# Mutations at a nanobody's interface with a DUF2218 protein

The target was a DUF2218 domain-containing protein from *Chromohalobacter*. Its binding site combined a helical surface, rich in histidine and valine, with neighbouring loops bearing both charged and hydrophobic side chains.

Target sequence: MPVSHAVVPTTSGSRYINRLCKHWQHKLNVAHDEHQGRVEFDTGVCRLRAEPDALHLSLEAVDAEAREHLEHVVAVHLVRMASREDVDVAWRRDDA

Starting nanobody (VHH) sequence: EVQLVESGGGVVQPGGSLRLSCAASGFTVSRYYMAWVRQAPGKGPEWVSSIFPDLNDLLYADSVKGRFTISRDNSKNTLYLQMNSLRPEDTALYYCARGRDGKVRVRGNLFDYSSQGTLVTVSS

A model of the two together, with the target as the first chain:
């Protein structure tokens, strides 16, 4: 399964997990708490983990096309929910 | 070949409503990340609202949440922005824009096409 990771420098990771998960919880299977989130898309899963100075993202998708699509979906949603700061989402793809 | 043509701007009193339309040709609106952006006089562009192809997923800037509603009509290939409870600070040139497919990072210009814009003026 294709996997991508991103490390987003921010001190607001818990807030972003909460906003993203609450946004999707009415449409998707979502679980979250203050420090972690899991969002199940039709074609993959996004996991979020907040640390004091970073938000860690991982995507596991059914194929490379789905991974590319979900990379875009997750990143744009995060940018739009981070209205008070410029977040930088750079995906790194695992070869395995 | 790709065109975005907006309409529906005008002058309205505070508390009033307007509905903007953005008719698209050369592509299918429902397959793209679509957004409304505004630019107030003397200011840079400000993102207002977006709709995603997946799940009709909708986002709003905090400044417009609860007052504005983005939607689309796939049979007319048209994007809409319903603006209610308008305030003087909503005065701006409003345009619609199409997101680029396949970007793996979210920096720089997110859009490959935009409309020319329609002026919305909210004044007493």
């Amino acid at each position: 399964m294709p996997v991508s990771h991103a490390v987003v420098p921010t001190t607001s990771g818990s807030r972003y997990i909460n906003r993203l998960c609450k946004h999707w919880q009415h449409k998707l299977n979502v679980a979250h708490d203050e420090h972690q989130g899991r969002v199940e898309f039709d074609t993959g899963v996004c996991r979020l983990r907040a640390e004091p100075d970073a938000l860690h993202l991982s995507l596991e998708a059914v194929d490379a096309e789905a991974r590319e699509h979900l990379e875009h979906v997750v990143a744009v949603h995060l940018v739009r929910m981070a209205s008070r700061e410029d977040v930088d989402v750079a995906w790194r793809r695992d070869d395995a | 070949e790709v065109q975005l043509v907006e309409s529906g701007g005008g002058v309205v009193q505070p508390g009033g409503s307007l509905r903007l339309s953005c008719a698209a040709s050369g592509f299918t609106v429902s397959r793209y990340y679509m957004a409304w952006v505004r630019q107030a006089p003397g200011k840079g562009p400000e993102w207002v609202s977006s709709i995603f192809p997946d799940l009709n997923d909708l986002l709003y800037a905090d400044s417009v949440k609860g007052r504005f509603t983005i939607s689309r009509d796939n049979s007319k290939n048209t994007l809409y922005l319903q603006m209610n409870s308008l305030r003087p600070e909503d005065t701006a040139l409003y345009y619609c824009a199409r997101g680029r497919d396949g970007k793996v990072r979210v920096r720089g210009n997110l859009f490959d096409y935009s409309s020319q814009g329609t002026l919305v003026t909210v004044s007493s």

Residues are numbered sequentially along each chain, not by an antibody convention. Every structure and binding outcome here was predicted, and none was measured. Each mutant was built on the best design so far, called the parent, which was replaced only when a mutant outranked it.

## D57L and V104L

The D57L/V104L mutant was predicted to engage the target far less strongly than the starting design did. Binder Asp57, in CDR2, had hydrogen-bonded to target His23, Trp24 and His77, whereas Val104, in CDR3, only grazed the surface. Leucine's side chain cannot make such bonds, so D57L was the likelier culprit, but the mutant gave no reliable complex to inspect.

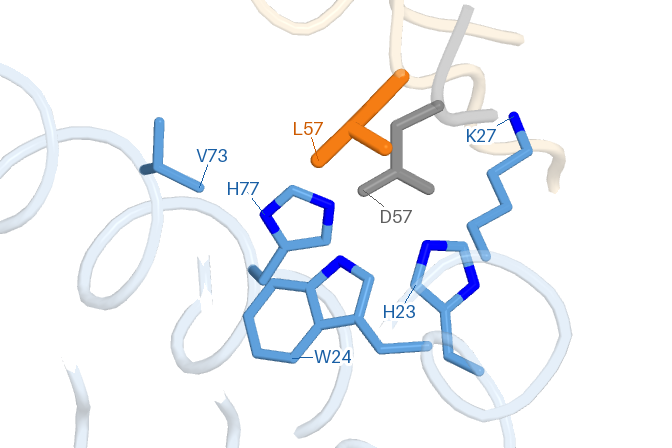
D57L beside target His23, Trp24, Lys27 and His77, with the old side chain gray, the new one orange and target residues blue. In every panel, a dashed line is a polar contact in that particular model; the text counts only contacts that most of the models share.

## Y33F and L59K

Together, Y33F and L59K sharply reduced predicted affinity, and the binder could not be placed with confidence. In the parent, Tyr33 of CDR1 lay against target Val76 and hydrogen-bonded to Arg80, while binder Leu59 rested on target His23, His77 and Arg80. Removing the tyrosine hydroxyl, bringing a positive lysine near Arg80, or both could have been responsible.

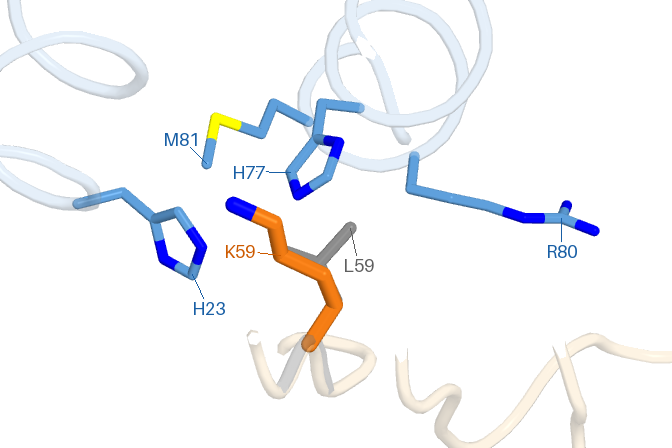
L59K laid onto the parent's pose, with target His23, His77, Arg80 and Met81.

## G102P and V104R

With G102P and V104R in CDR3, the binder was modelled as a far tighter partner and became the parent. Both old residues had only brushed the target. Pro102 now pressed against target His72, while Arg104 lay along target Arg93 and made a backbone-to-backbone hydrogen bond with Trp91. Binder Asp57 also gained a salt bridge to target Lys27.

A better-seated loop apparently outweighed any repulsion between the arginines, although neither mutation could be credited alone.

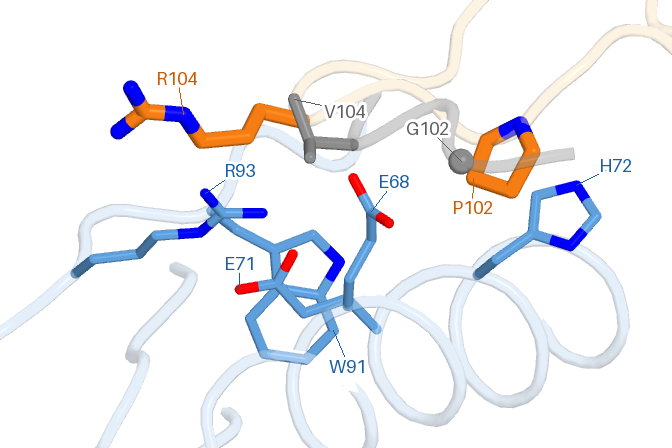
V104R and G102P with target Glu68, His72, Trp91 and Arg93.

## F52S and R104L

Against this new parent, the F52S/R104L mutant ranked far lower for predicted binding and yielded no dependable pose. Binder Phe52, in CDR2, had covered target Val76 and His77, a surface that small, polar serine would probably leave exposed. Replacing Arg104 may also have unsettled CDR3 beside target Trp91 and Arg93.

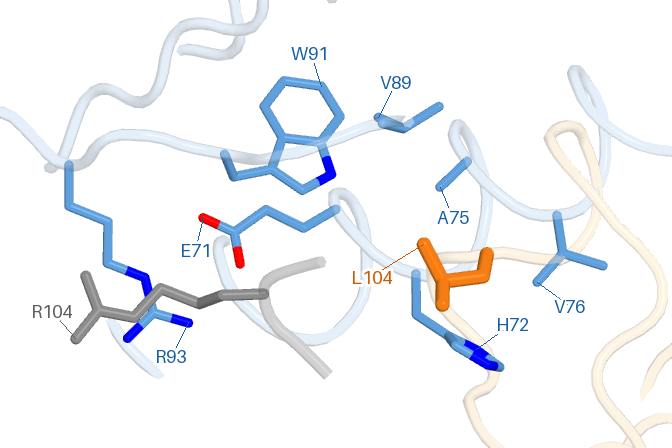
R104L laid onto the parent's pose, with target residues including Val89, Trp91 and Arg93.

## D54Y and V106F

The D54Y/V106F mutant was computed to engage the target less strongly than the parent did. Binder position 54 exchanged its hydrogen bond to target His69 for one to Asp42 and leaned on Val73. Phe106 kept valine's contact with target Ala75 and backbone bond to Val89, while also reaching His72, Val76 and Trp91. The broader contact did not pay, perhaps because the His69 bond mattered or the larger rings fitted awkwardly.

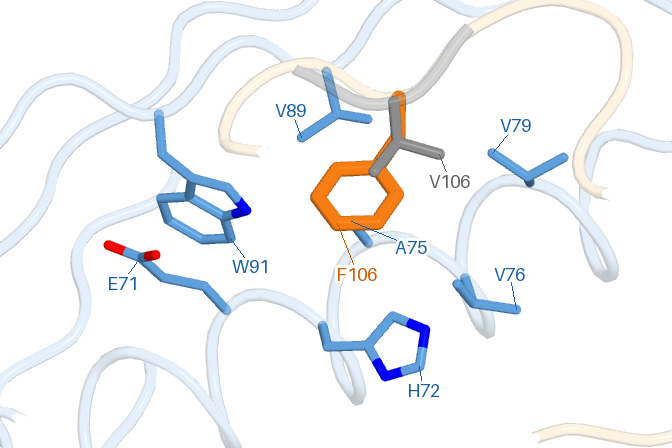
V106F with target His72, Ala75, Val76, Val89 and Trp91.

## R105F

R105F was an affinity-reducing mutation in the prediction. Binder Arg105 had formed a salt bridge with target Asp88 and rested on Ala90. Phe105 instead sat among target His72, Ala75, Val76 and Trp91 and bonded to the Val89 backbone, as residue 106 had in the preceding mutant.

This suggested that CDR3 had slipped along the surface. Consistent with that, binder Pro102 left target His72, and binder Arg104 lost its backbone bond to Trp91.

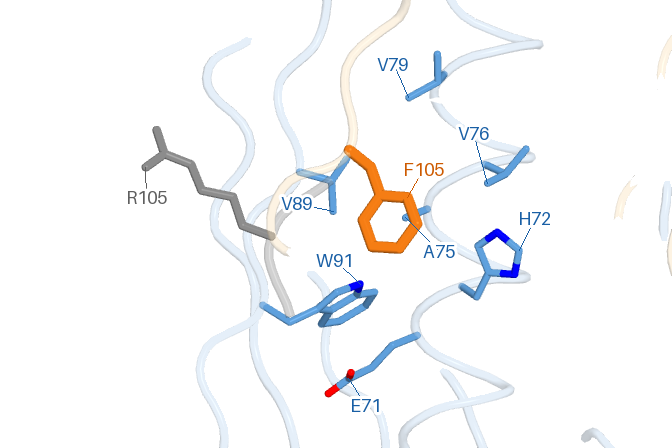
R105F with the parent laid onto the new pose, beside target His72, Ala75, Val76, Val89 and Trp91.

## F52H

F52H alone made the binder a far looser partner in the model. Whereas Phe52 had lain on target Val76 and His77, His52 contacted His72 and Val73, hydrogen-bonding to the former. Binder Asp54 gained contacts with target His69 and Val73, but these did not compensate. Position 52 seemed to need a hydrophobic ring, for which a smaller, more polar one was a poor substitute.

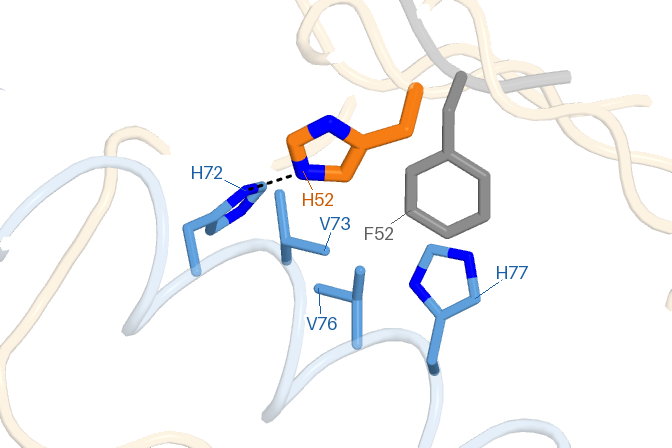
F52H with target His72, Val73, Val76 and His77.

## P102L

Benchmarked against the parent, P102L ranked about equally for predicted binding, and proline was retained. Leucine met target His72 as proline had, although binder Asp57 lost its close packing against target His23. Proline's rigid ring therefore appeared dispensable when another nonpolar side chain supplied the contact.

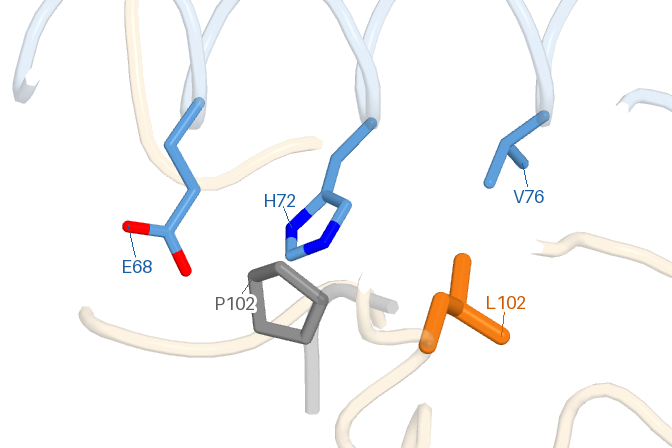
P102L with target Glu68, His72 and Val76.

## Y33D

The Y33D mutant was predicted to engage the target more strongly than the parent did, and was carried forward. Binder Tyr33 had leaned on target Val76, whereas Asp33 hydrogen-bonded to His72. Binder Asp54 also settled against target His69. A carboxylate readily accepts a hydrogen bond from histidine, and here that pairing was probably worth more than the lost ring contact.

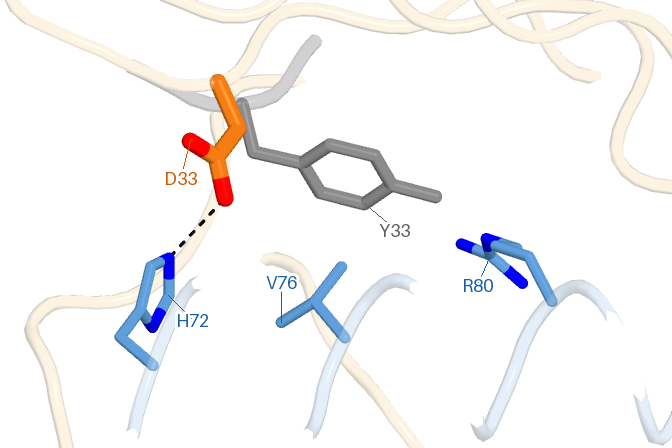
Y33D with target His72, Val76 and Arg80.

## L58I and D101K

L58I and D101K together enhanced computed affinity, and both joined the parent. Binder residue 58 only skimmed the target before and after, and Lys101 made no lasting contact where Asp101 had grazed target His72, so their own contacts did not explain the gain. Binder Leu59 newly reached target Met81, suggesting an indirect effect.

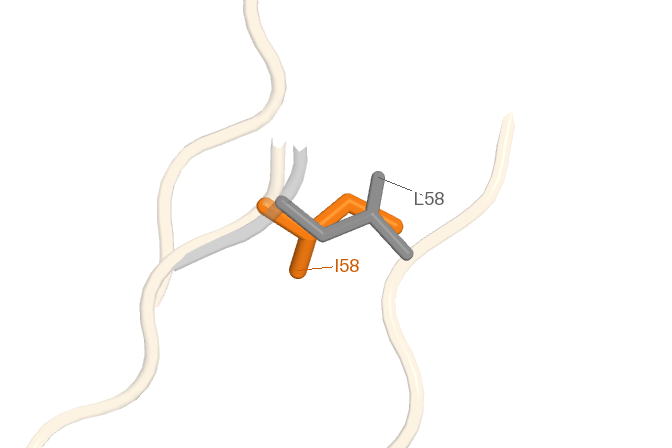
L58I, with no target residue close enough to be drawn.

## I58V and L110F

With I58V and L110F, the binder was expected to be a far looser partner. Binder residue 58 remained peripheral. In CDR3, Phe110 kept leucine's contacts with target Val76 and Val79 and added Arg80, while binder Leu59 lost target Met81. The larger ring may have crowded the helix, or the shorter valine may have shifted its neighbour Leu59.

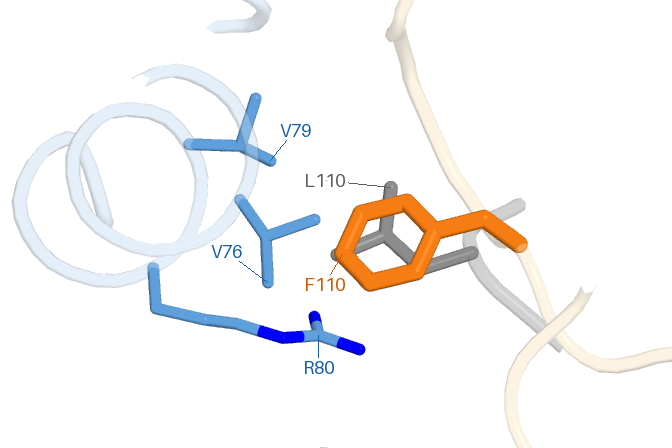
L110F with target Val76, Val79 and Arg80.

## P102Y and R104K

The P102Y/R104K mutant ranked below the parent for predicted binding. Tyr102 preserved proline's contacts with target Glu68 and His72 and added a hydrogen bond to Glu71. Lys104 kept the backbone bond to target Trp91 but no longer lay against Arg93. Arginine's flat guanidinium group can stack on another arginine, so its shape may have mattered beyond its charge, though a cost from tyrosine could not be excluded.

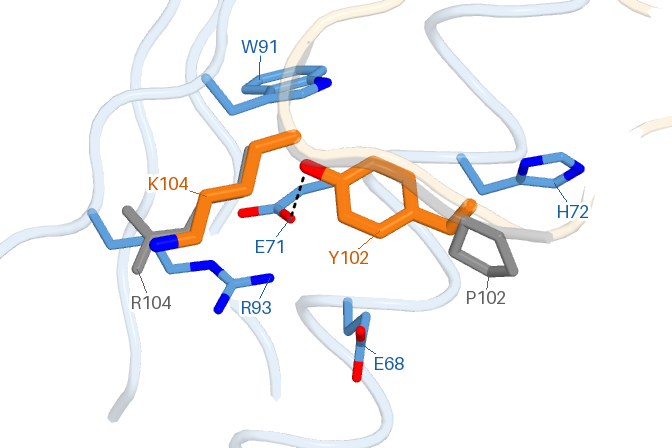
R104K and P102Y with target Glu68, Glu71, His72, Trp91 and Arg93.

## D54G and D57T

In the model, the D54G/D57T mutant engaged the target far less strongly than the parent did. Gly54 gave up the hydrogen bond to target His69. Thr57 touched target His23 and His77 but lacked aspartate's hydrogen bonds to them and to Trp24, as well as its salt bridge to Lys27. Binder Leu55 also came away from target Leu28. Dismantling this polar network probably loosened CDR2.

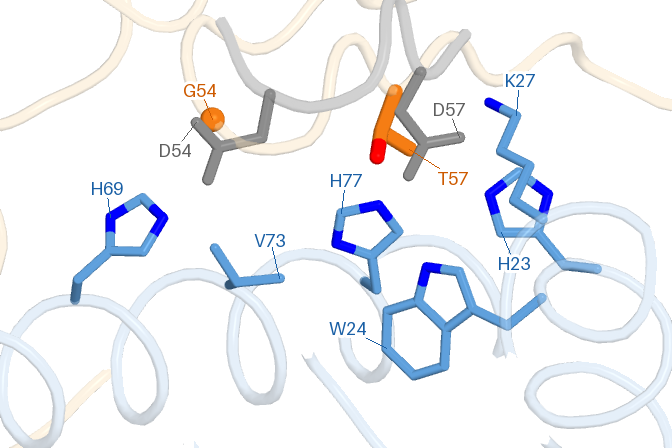
D57T and D54G with target His23, Trp24, Lys27, His69 and His77.

## F52H and R104D

F52H with R104D greatly reduced predicted affinity. His52 retained contact with target His77 but not Val76, which binder Leu110 also lost. Asp104 made none of arginine's contacts with target Trp91 and Arg93, despite carrying a charge complementary to Arg93. Because F52H had been very damaging alone, the share due to R104D remained uncertain.

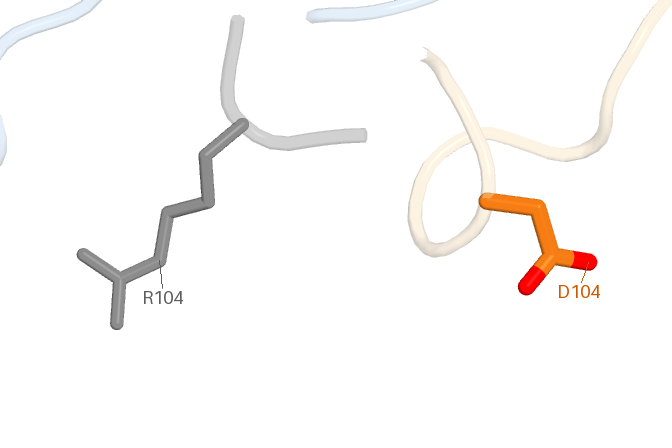
R104D with the parent laid onto the new pose and no target residue close enough to be drawn.

## F52Q and R104E

F52Q and R104E made the binder a far looser predicted partner, with no trustworthy bound arrangement. Polar glutamine probably could not replace Phe52 over target Val76 and His77. Glutamate at binder position 104, where arginine had adjoined target Arg93, brought no rescue, although its own effect was not isolated.

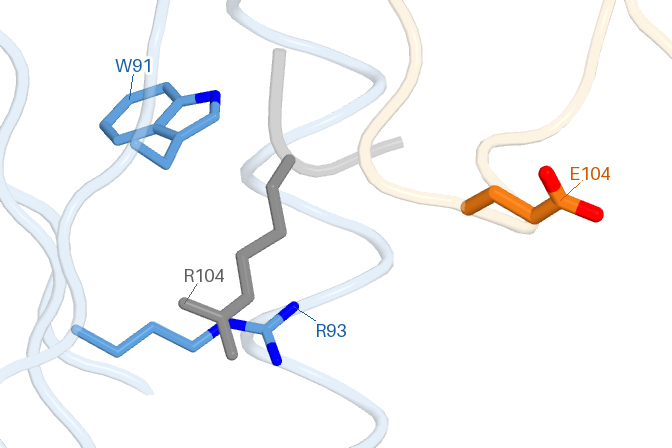
R104E laid onto the parent's pose, with target Trp91 and Arg93.

## L59W and V106F

Compared with the parent, the L59W/V106F mutant ranked far lower for computed binding. Trp59 reached target Leu20 and hydrogen-bonded to His23 and His77, but lost leucine's contact with Arg80. Phe106 again spread from target Ala75 onto His72, Val76 and Trp91, while binder Pro102 lost target Glu68 and His72. The bulky rings may have gained their contacts by displacing well-seated neighbours.

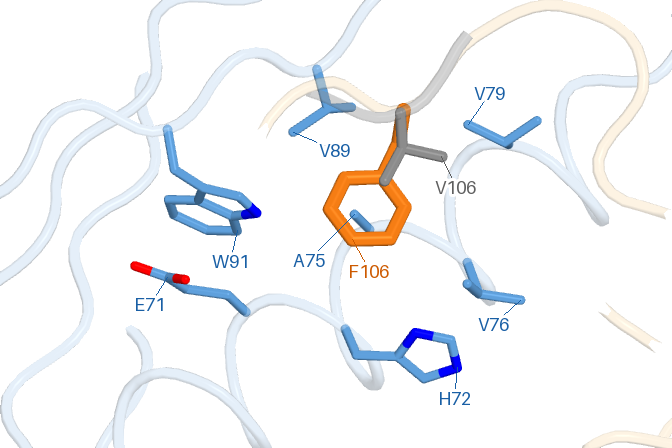
V106F with target His72, Ala75, Val76, Val89 and Trp91.

## The resulting design

The best design carried Y33D, L58I, D101K, G102P and V104R. It ranked far above the start for predicted binding, and its interface was modelled with confidence.

Final sequence: EVQLVESGGGVVQPGGSLRLSCAASGFTVSRYDMAWVRQAPGKGPEWVSSIFPDLNDILYADSVKGRFTISRDNSKNTLYLQMNSLRPEDTALYYCARGRKPKRRVRGNLFDYSSQGTLVTVSS

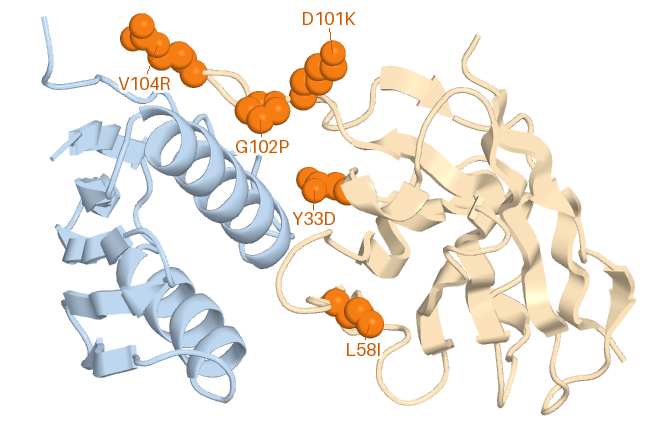
The whole final complex, with the target pale blue, the binder pale orange and side chains that differ from the start as orange spheres.

## What this target wants from a binder

Around CDR2, the predictions favored a hydrophobic centre with polar anchors. Binder Phe52 covered target Val76 and His77, and binder Leu59 fitted among His23, His77, Arg80 and Met81. Aspartates suited the target's histidines: Asp33 paired with His72, Asp54 with His69, and Asp57 with His23 and His77, as well as Trp24 and Lys27.

In CDR3, they favored proline or leucine at 102 against target His72, arginine at 104 along Arg93, and arginine at 105 beside Asp88. Binder residues 104 and 106 made backbone bonds to target Trp91 and Val89, while the aliphatic side chains of Val106 and Leu110 met the helix. Binder Ile58 and Lys101 were favored as a pair, despite little direct contact.

The clearest mutations to avoid, each tested alone, were F52H and R105F. Paired mutations argued less directly against other polar residues at 52, replacing Asp54, Asp57 or Arg104, lysine at 59, and aromatic rings at 59, 106 or 110. Extra contacts from a larger side chain often came with weaker predicted binding when existing ones were lost.